# Shaping a minibinder against the FREM2 Calx-beta domain

The target is a Calx-beta domain of human FRAS1-related extracellular matrix protein 2 (FREM2). Its site consists mostly of beta strands and their loops, mixing hydrophobic patches with acidic side chains. The 71-residue minibinder lays its single strand between two target strands, with helices on either side.

Target sequence: QVTIVPDKDDEPIFYFGDVEYSVDESAGYVEVQVWRTGTDLSKSSSVTVRSRKTDPPSADAGTDYVGISRNLDFAPGVNMQPVRVVILDDLGQPALEGIEKFELVLR

Starting binder sequence: QKLSKREKALLALLRGGSYYRVYAFTEENRRLSKRIVERMGITDSDERYEVYKELAREFRKEAREEAKRNQ

All structures and binding outcomes here come from computation, not measurement. Each mutant is made from the running best and compared with it. Edited positions always belong to the binder.

## The third helix and the central strand

Does A to V at position 63 render the binder less effective at binding the target?

Result: No, it is predicted to be more effective, and this mutant becomes the running best. Alanine contacts only target Y15, while the branched valine also reaches target I13, plausibly covering more hydrophobic surface. Elsewhere, binder R48 loses its salt bridge to target D55.

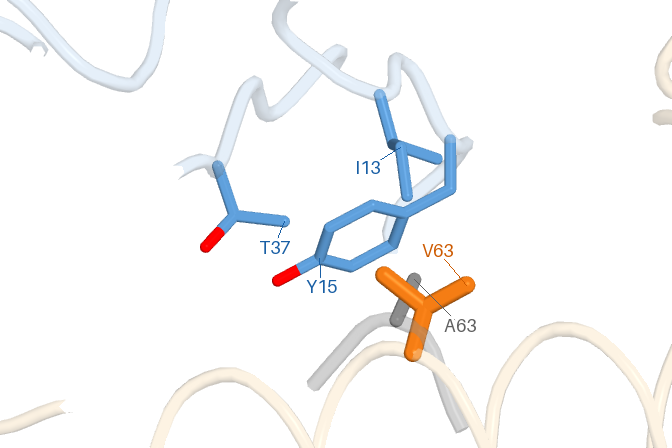
A to V at position 63, with the old side chain gray, the new one orange and target I13, Y15 and T37 blue. Dashes in these pictures mark polar contacts in a single prediction; a bond that most other predictions lack is treated as absent in the text.

Could F to Y at position 59 give the binder a tighter hold on the target?

Result: No, the predicted hold stays similar, and the edit is dropped. With its added hydroxyl, this third-helix ring only grazes target I13 instead of resting against it. A new salt bridge between binder K5 and target E97 may compensate.

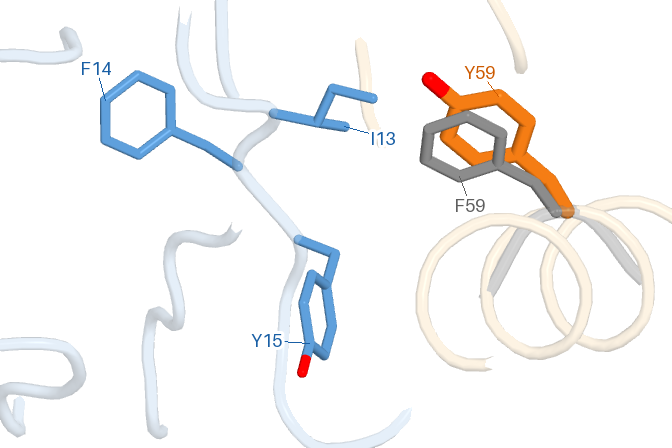
F to Y at position 59, beside target I13, F14 and Y15.

Is T to S at position 26 predicted to strengthen or weaken binding?

Result: Neither; predicted binding stays about the same, and threonine remains. At the end of the binder's strand, it only brushes target F14 and L106. Serine still brushes the latter, so the missing methyl group probably contributes little.

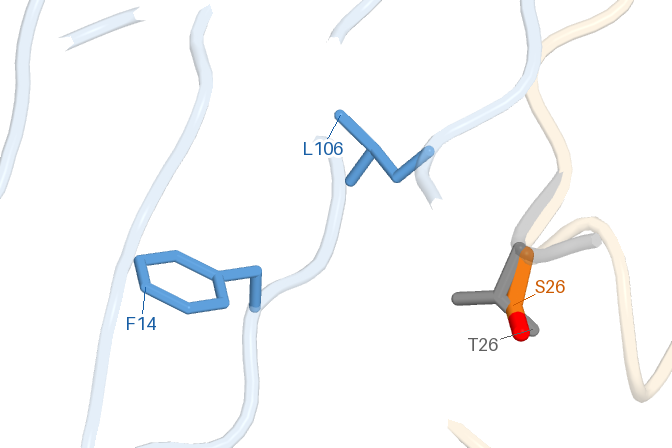
T to S at position 26, near target F14 and L106.

What is the binding consequence of A to F at position 12, R to S at 21, V to L at 22 and Y to N at 49?

Result: Greatly reduced predicted binding, and nothing is kept. The mutant cannot be placed reliably on the target, so only the old contacts offer clues. Binder V22 nestles among target V30, F102 and L104, where leucine might fit poorly. Binder Y49 engages target T54, D55 and E103, which a shorter asparagine may not reach. Binder R21 pairs with target E20, and binder A12 skims target G98. Any of the edits could contribute.

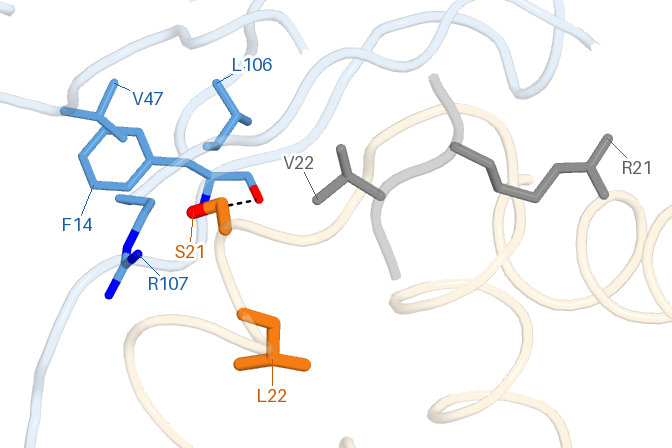
R to S at position 21 and V to L at 22, with the old binder overlaid on the new pose near target F14, V47, L106 and R107.

## The loop and the strand it leads into

Do G to K at position 17, S to K at 18, F to Y at 59 and R to I at 60 render the binder less effective?

Result: No, slightly more effective in the prediction, and all four enter the running best. Binder K18 keeps the loop's backbone hydrogen bond to target E25 and adds a salt bridge to target D64, suggesting that positive charge suits this acidic area. Binder I60 gives up arginine's hydrogen bonds to the target backbone and lies against target Y15 and D18. Binder K17 and Y59 make only glancing contact.

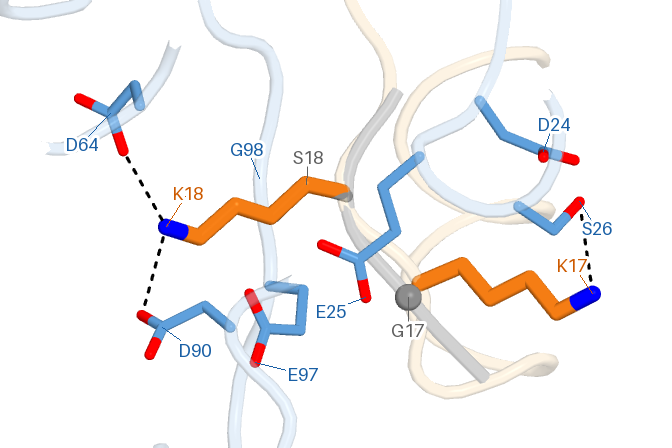
S to K at position 18 and G to K at 17, near target D24, E25, S26 and D64.

Could K to Y at position 18, V to T at 22, R to N at 30 and R to Y at 57 tighten the hold?

Result: No, a looser hold is predicted, and the mutant is set aside. Salt bridges from binder positions 18 and 30 to target D64 and E103 disappear. Binder T22 loses target V30 and brings a hydroxyl into hydrophobic surroundings. New hydrogen bonds from binder Y18, N30 and Y57 apparently do not make up the difference.

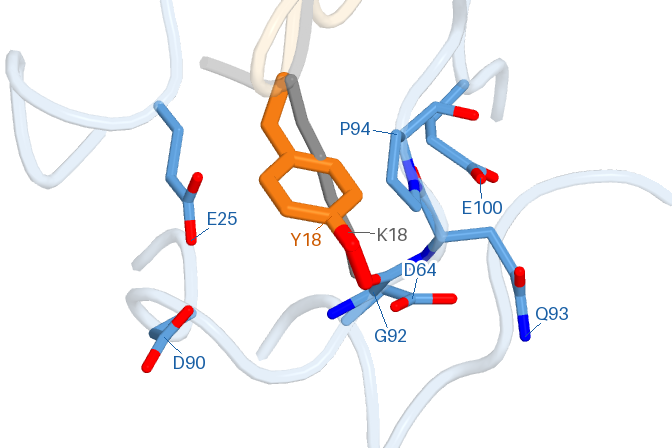
K to Y at position 18, with target E25, D64, G92, Q93 and P94.

Are K to S at position 17, Y to F at 20, R to I at 21 and V to A at 63 predicted to strengthen or weaken binding?

Result: Neither; predicted binding is similar, and the running best stands. Binder F20 keeps the ring's packing but loses its hydrogen bond to the backbone of target D64. Binder I21 gives up the salt bridge to target E20, but also removes a positive charge beside target K101. Binder S17 bonds to target D24, while binder A63 covers less surface. These changes may offset one another.

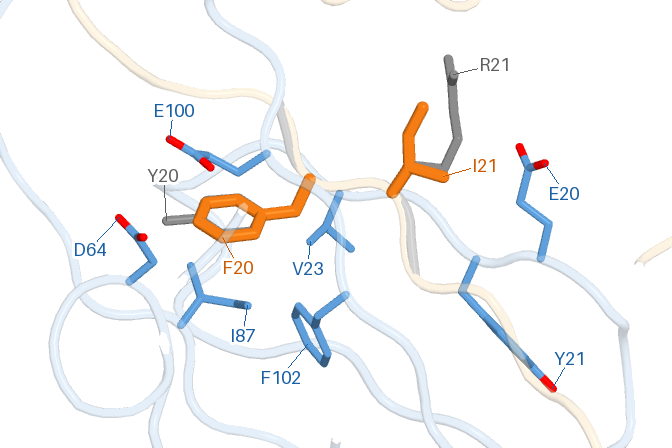
Y to F at position 20 and R to I at 21, among target E20, D64, I87 and F102.

How do K to G at position 17, K to S at 18 and R to E at 21 affect binding?

Result: Predicted binding is essentially unaltered, so none is kept. The loop loses its salt bridge to target D64, and binder E21 sits near the like charge of target E20. Its backbone still pairs with target E100 and F102, which may explain why the charge reversal is tolerated.

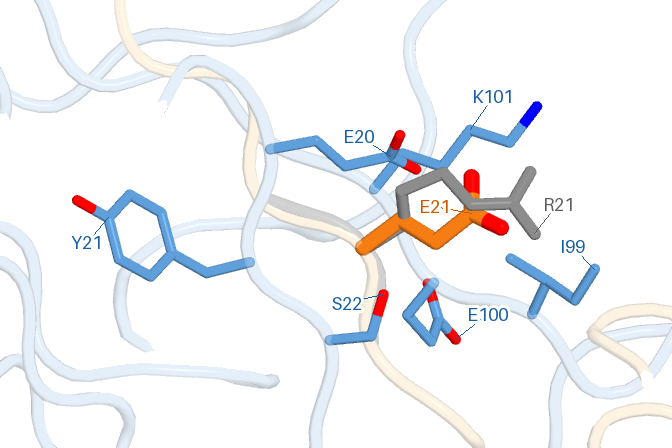
R to E at position 21, beside target E20, I99 and K101.

Do R to E at position 21, F to M at 25 and E to F at 62 make the binder less effective?

Result: No, it is predicted to be about equally effective, and the running best is unchanged. Binder E21 again loses the salt bridge to target E20 but retains its backbone pairing. Binder M25, like phenylalanine, leans on target E103 and pairs with target L104 and L106. Neither residue at position 62 makes lasting target contact.

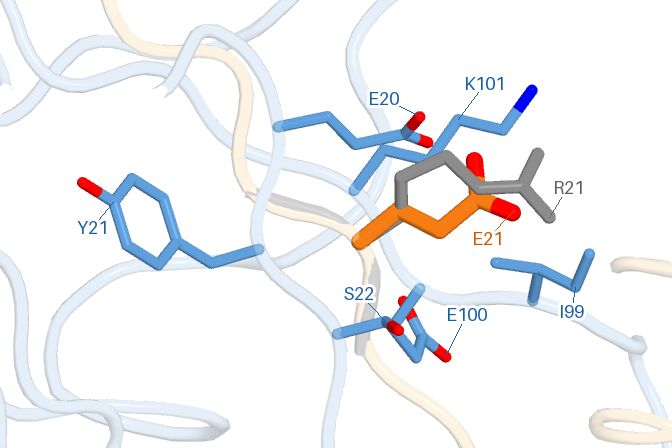
R to E at position 21, with target E20, S22 and I99.

Could R to F at position 21, A to S at 56 and V to A at 63 give a tighter hold?

Result: Yes, a slightly tighter predicted hold, making this the running best. Binder F21 lies across target E20, S22 and I99, giving up a salt bridge but perhaps easing repulsion from target K101. Binder S56 touches target V19 as alanine does, and position 63 loses target I13 and T37. The gain cannot be assigned to one edit.

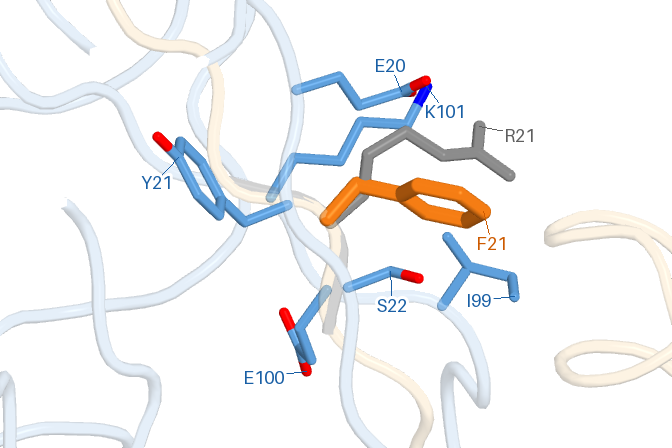
R to F at position 21, near target E20, S22, I99 and K101.

Are K to G at position 17, F to R at 21 and Y to F at 59 expected to strengthen or weaken binding?

Result: Neither; predicted binding barely moves, and these reversions are dropped. Binder G17 loses a hydrogen bond to target S26, and binder F59 trades target I4, V5 and P6 for I13. Binder R21 regains its salt bridge to target E20, possibly balancing those losses. None of the replaced side chains appears essential.

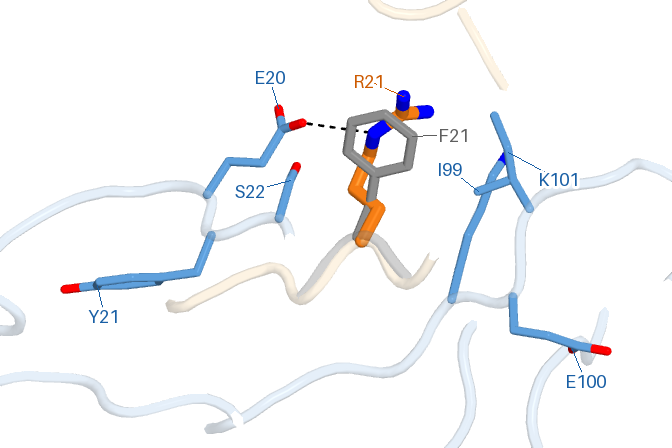
F to R at position 21, beside target E20, S22 and K101.

## The helical flanks and the strand's side chains

What does N to T at position 70 mean for binding?

Result: Essentially unaltered predicted binding, and asparagine stays. A hydrogen bond to the backbone of target G38 gives way to contact with target T39, apparently an even exchange at the tip of the third helix.

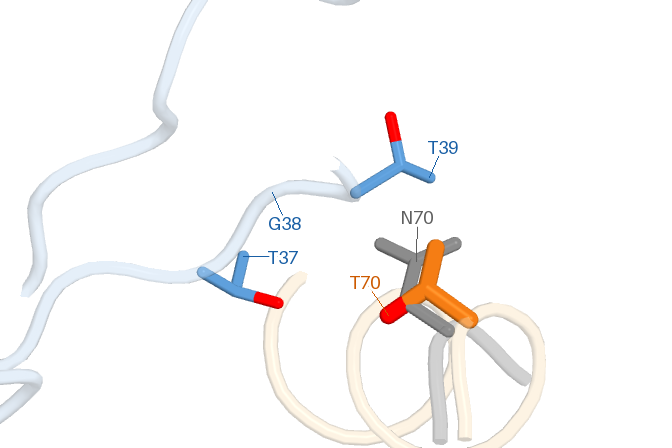
N to T at position 70, near target T37, G38 and T39.

Do Y to F at position 20, L to V at 55 and E to L at 66 render the binder less effective?

Result: No, about equally effective as modelled, and none carries forward. Binder F20 retains all the ring's packing partners, again suggesting that the hydroxyl is dispensable. In the third helix, position 55 shifts from target I4 to V2, and binder L66 meets target G38.

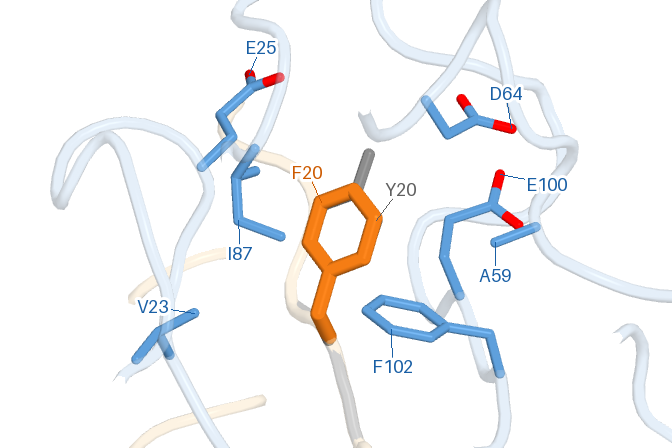
Y to F at position 20, among target E25, D64, I87, E100 and F102.

Could Y to L at position 20, I to K at 60 and A to V at 63 tighten the hold?

Result: No, the computed hold is looser, and the running best stays. Binder L20 loses contact with target D64 and E100. Binder K60 bonds to the backbone of target F16 and G17, as the original arginine does, and binder V63 regains target I13. Since that valine helps on its own earlier, the missing ring is the likeliest cause, though it is not isolated.

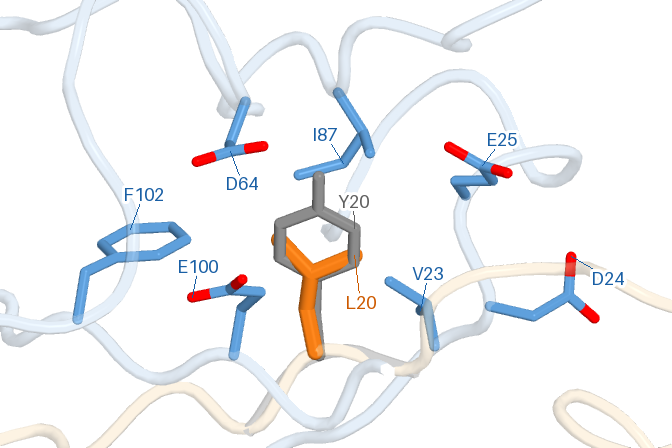
Y to L at position 20, with target D64, I87, E100 and F102.

Are A to F at position 9, F to H at 21, A to M at 24 and L to I at 55 predicted to strengthen or weaken binding?

Result: They are predicted to weaken it and are discarded. Binder F9 settles against target G98 and I99, binder H21 exchanges target I99 for hydrogen bonds to target E20 and S22, and binder I55 moves from target I4 to V2. Binder M24 reaches beyond target F16 and Y21 to residues including V32 and L104. Added contacts do not explain a loss, but methionine may crowd a space suited to alanine. Binder K5 also loses its salt bridge to target E20.

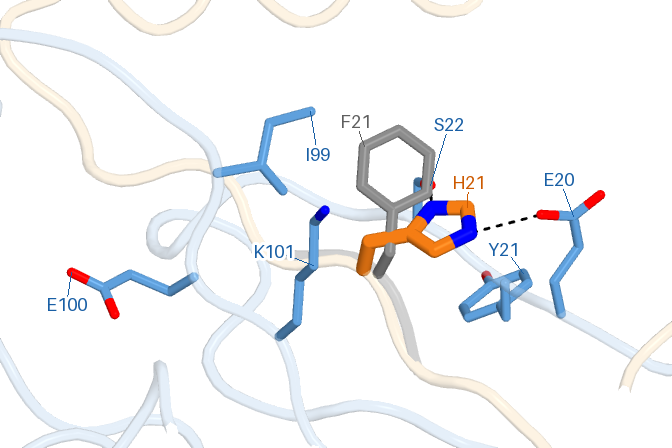
F to H at position 21, beside target E20, S22 and I99.

## The edges of the interface

What is the binding consequence of T to A at position 26, R to L at 30, Y to F at 59 and E to L at 66?

Result: Little change in predicted binding, and the edits are left behind. Binder L30, in the second helix, cannot keep arginine's salt bridge to target E103, but it also avoids the like charge of target R52, so the effects may cancel. Binder F59 loses a hydrogen bond to the backbone of target F14, while positions 26 and 66 remain marginal.

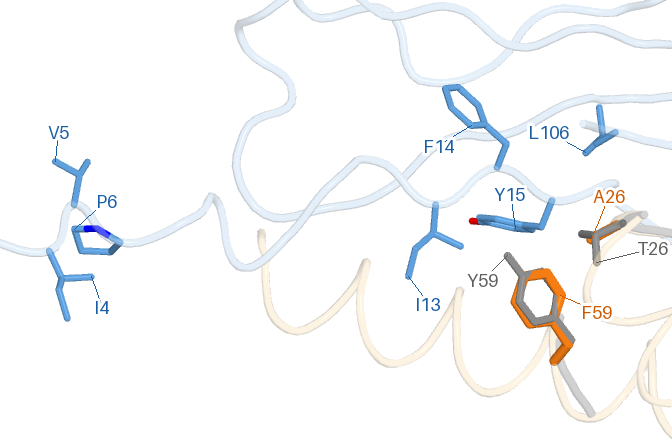
Y to F at position 59 and T to A at 26, with target I4, I13, F14, Y15 and L106.

Do K to G at position 17, K to S at 18 and R to L at 30 make the binder less effective?

Result: Yes, slightly less effective in the prediction, so the running best holds. The loop loses its hydrogen bond to target S26 and its salt bridges to target D64, D90 and E100, while position 30 loses its bridge to target E103. The same edits are tolerated in other combinations, so the cost may be cumulative or reflect the fuller engagement of binder K18 in this running best.

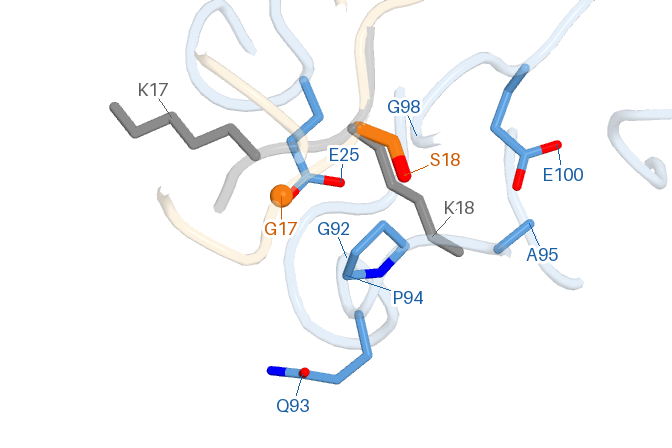
K to S at position 18 and K to G at 17, near target E25, P94, G98 and E100.

## The whole interface

The overall best carries G to K at position 17, S to K at 18, R to F at 21, A to S at 56, F to Y at 59 and R to I at 60, with position 63 back at alanine. It is predicted to bind far better than the starting design, and its interface is modelled with confidence.

Final binder sequence: QKLSKREKALLALLRGKKYYFVYAFTEENRRLSKRIVERMGITDSDERYEVYKELSREYIKEAREEAKRNQ

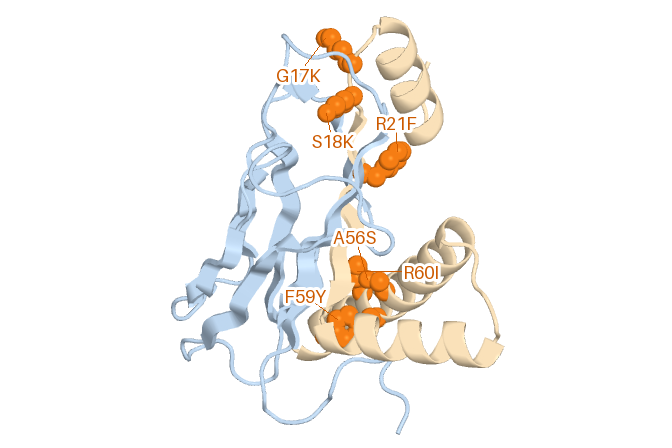
The final complex, with the target pale blue, the binder pale orange and side chains that differ from the start as orange spheres.

The predictions favor a binder strand, positions 19 to 25, whose backbone pairs with target strands on both sides. They favor an aromatic ring at position 20, either tyrosine or phenylalanine, along with valine at 22 and a small alanine at 24. Position 21 accepts either charge or a hydrophobic side chain, with phenylalanine in the best design.

Around the strand, the favored design places lysine at position 18 among target D64, D90 and E100, and keeps tyrosine at 49 against target T54, D55 and E103. Binder positions 59, 60 and 63 present a largely hydrophobic face to target Y15.

The predictions argue against losing the ring at position 20, putting a polar or larger residue at 22, adding bulk at 24, shortening 49, or stripping positive charge from the loop and position 30 together. Each of these cautions is inferred from mutants carrying several edits.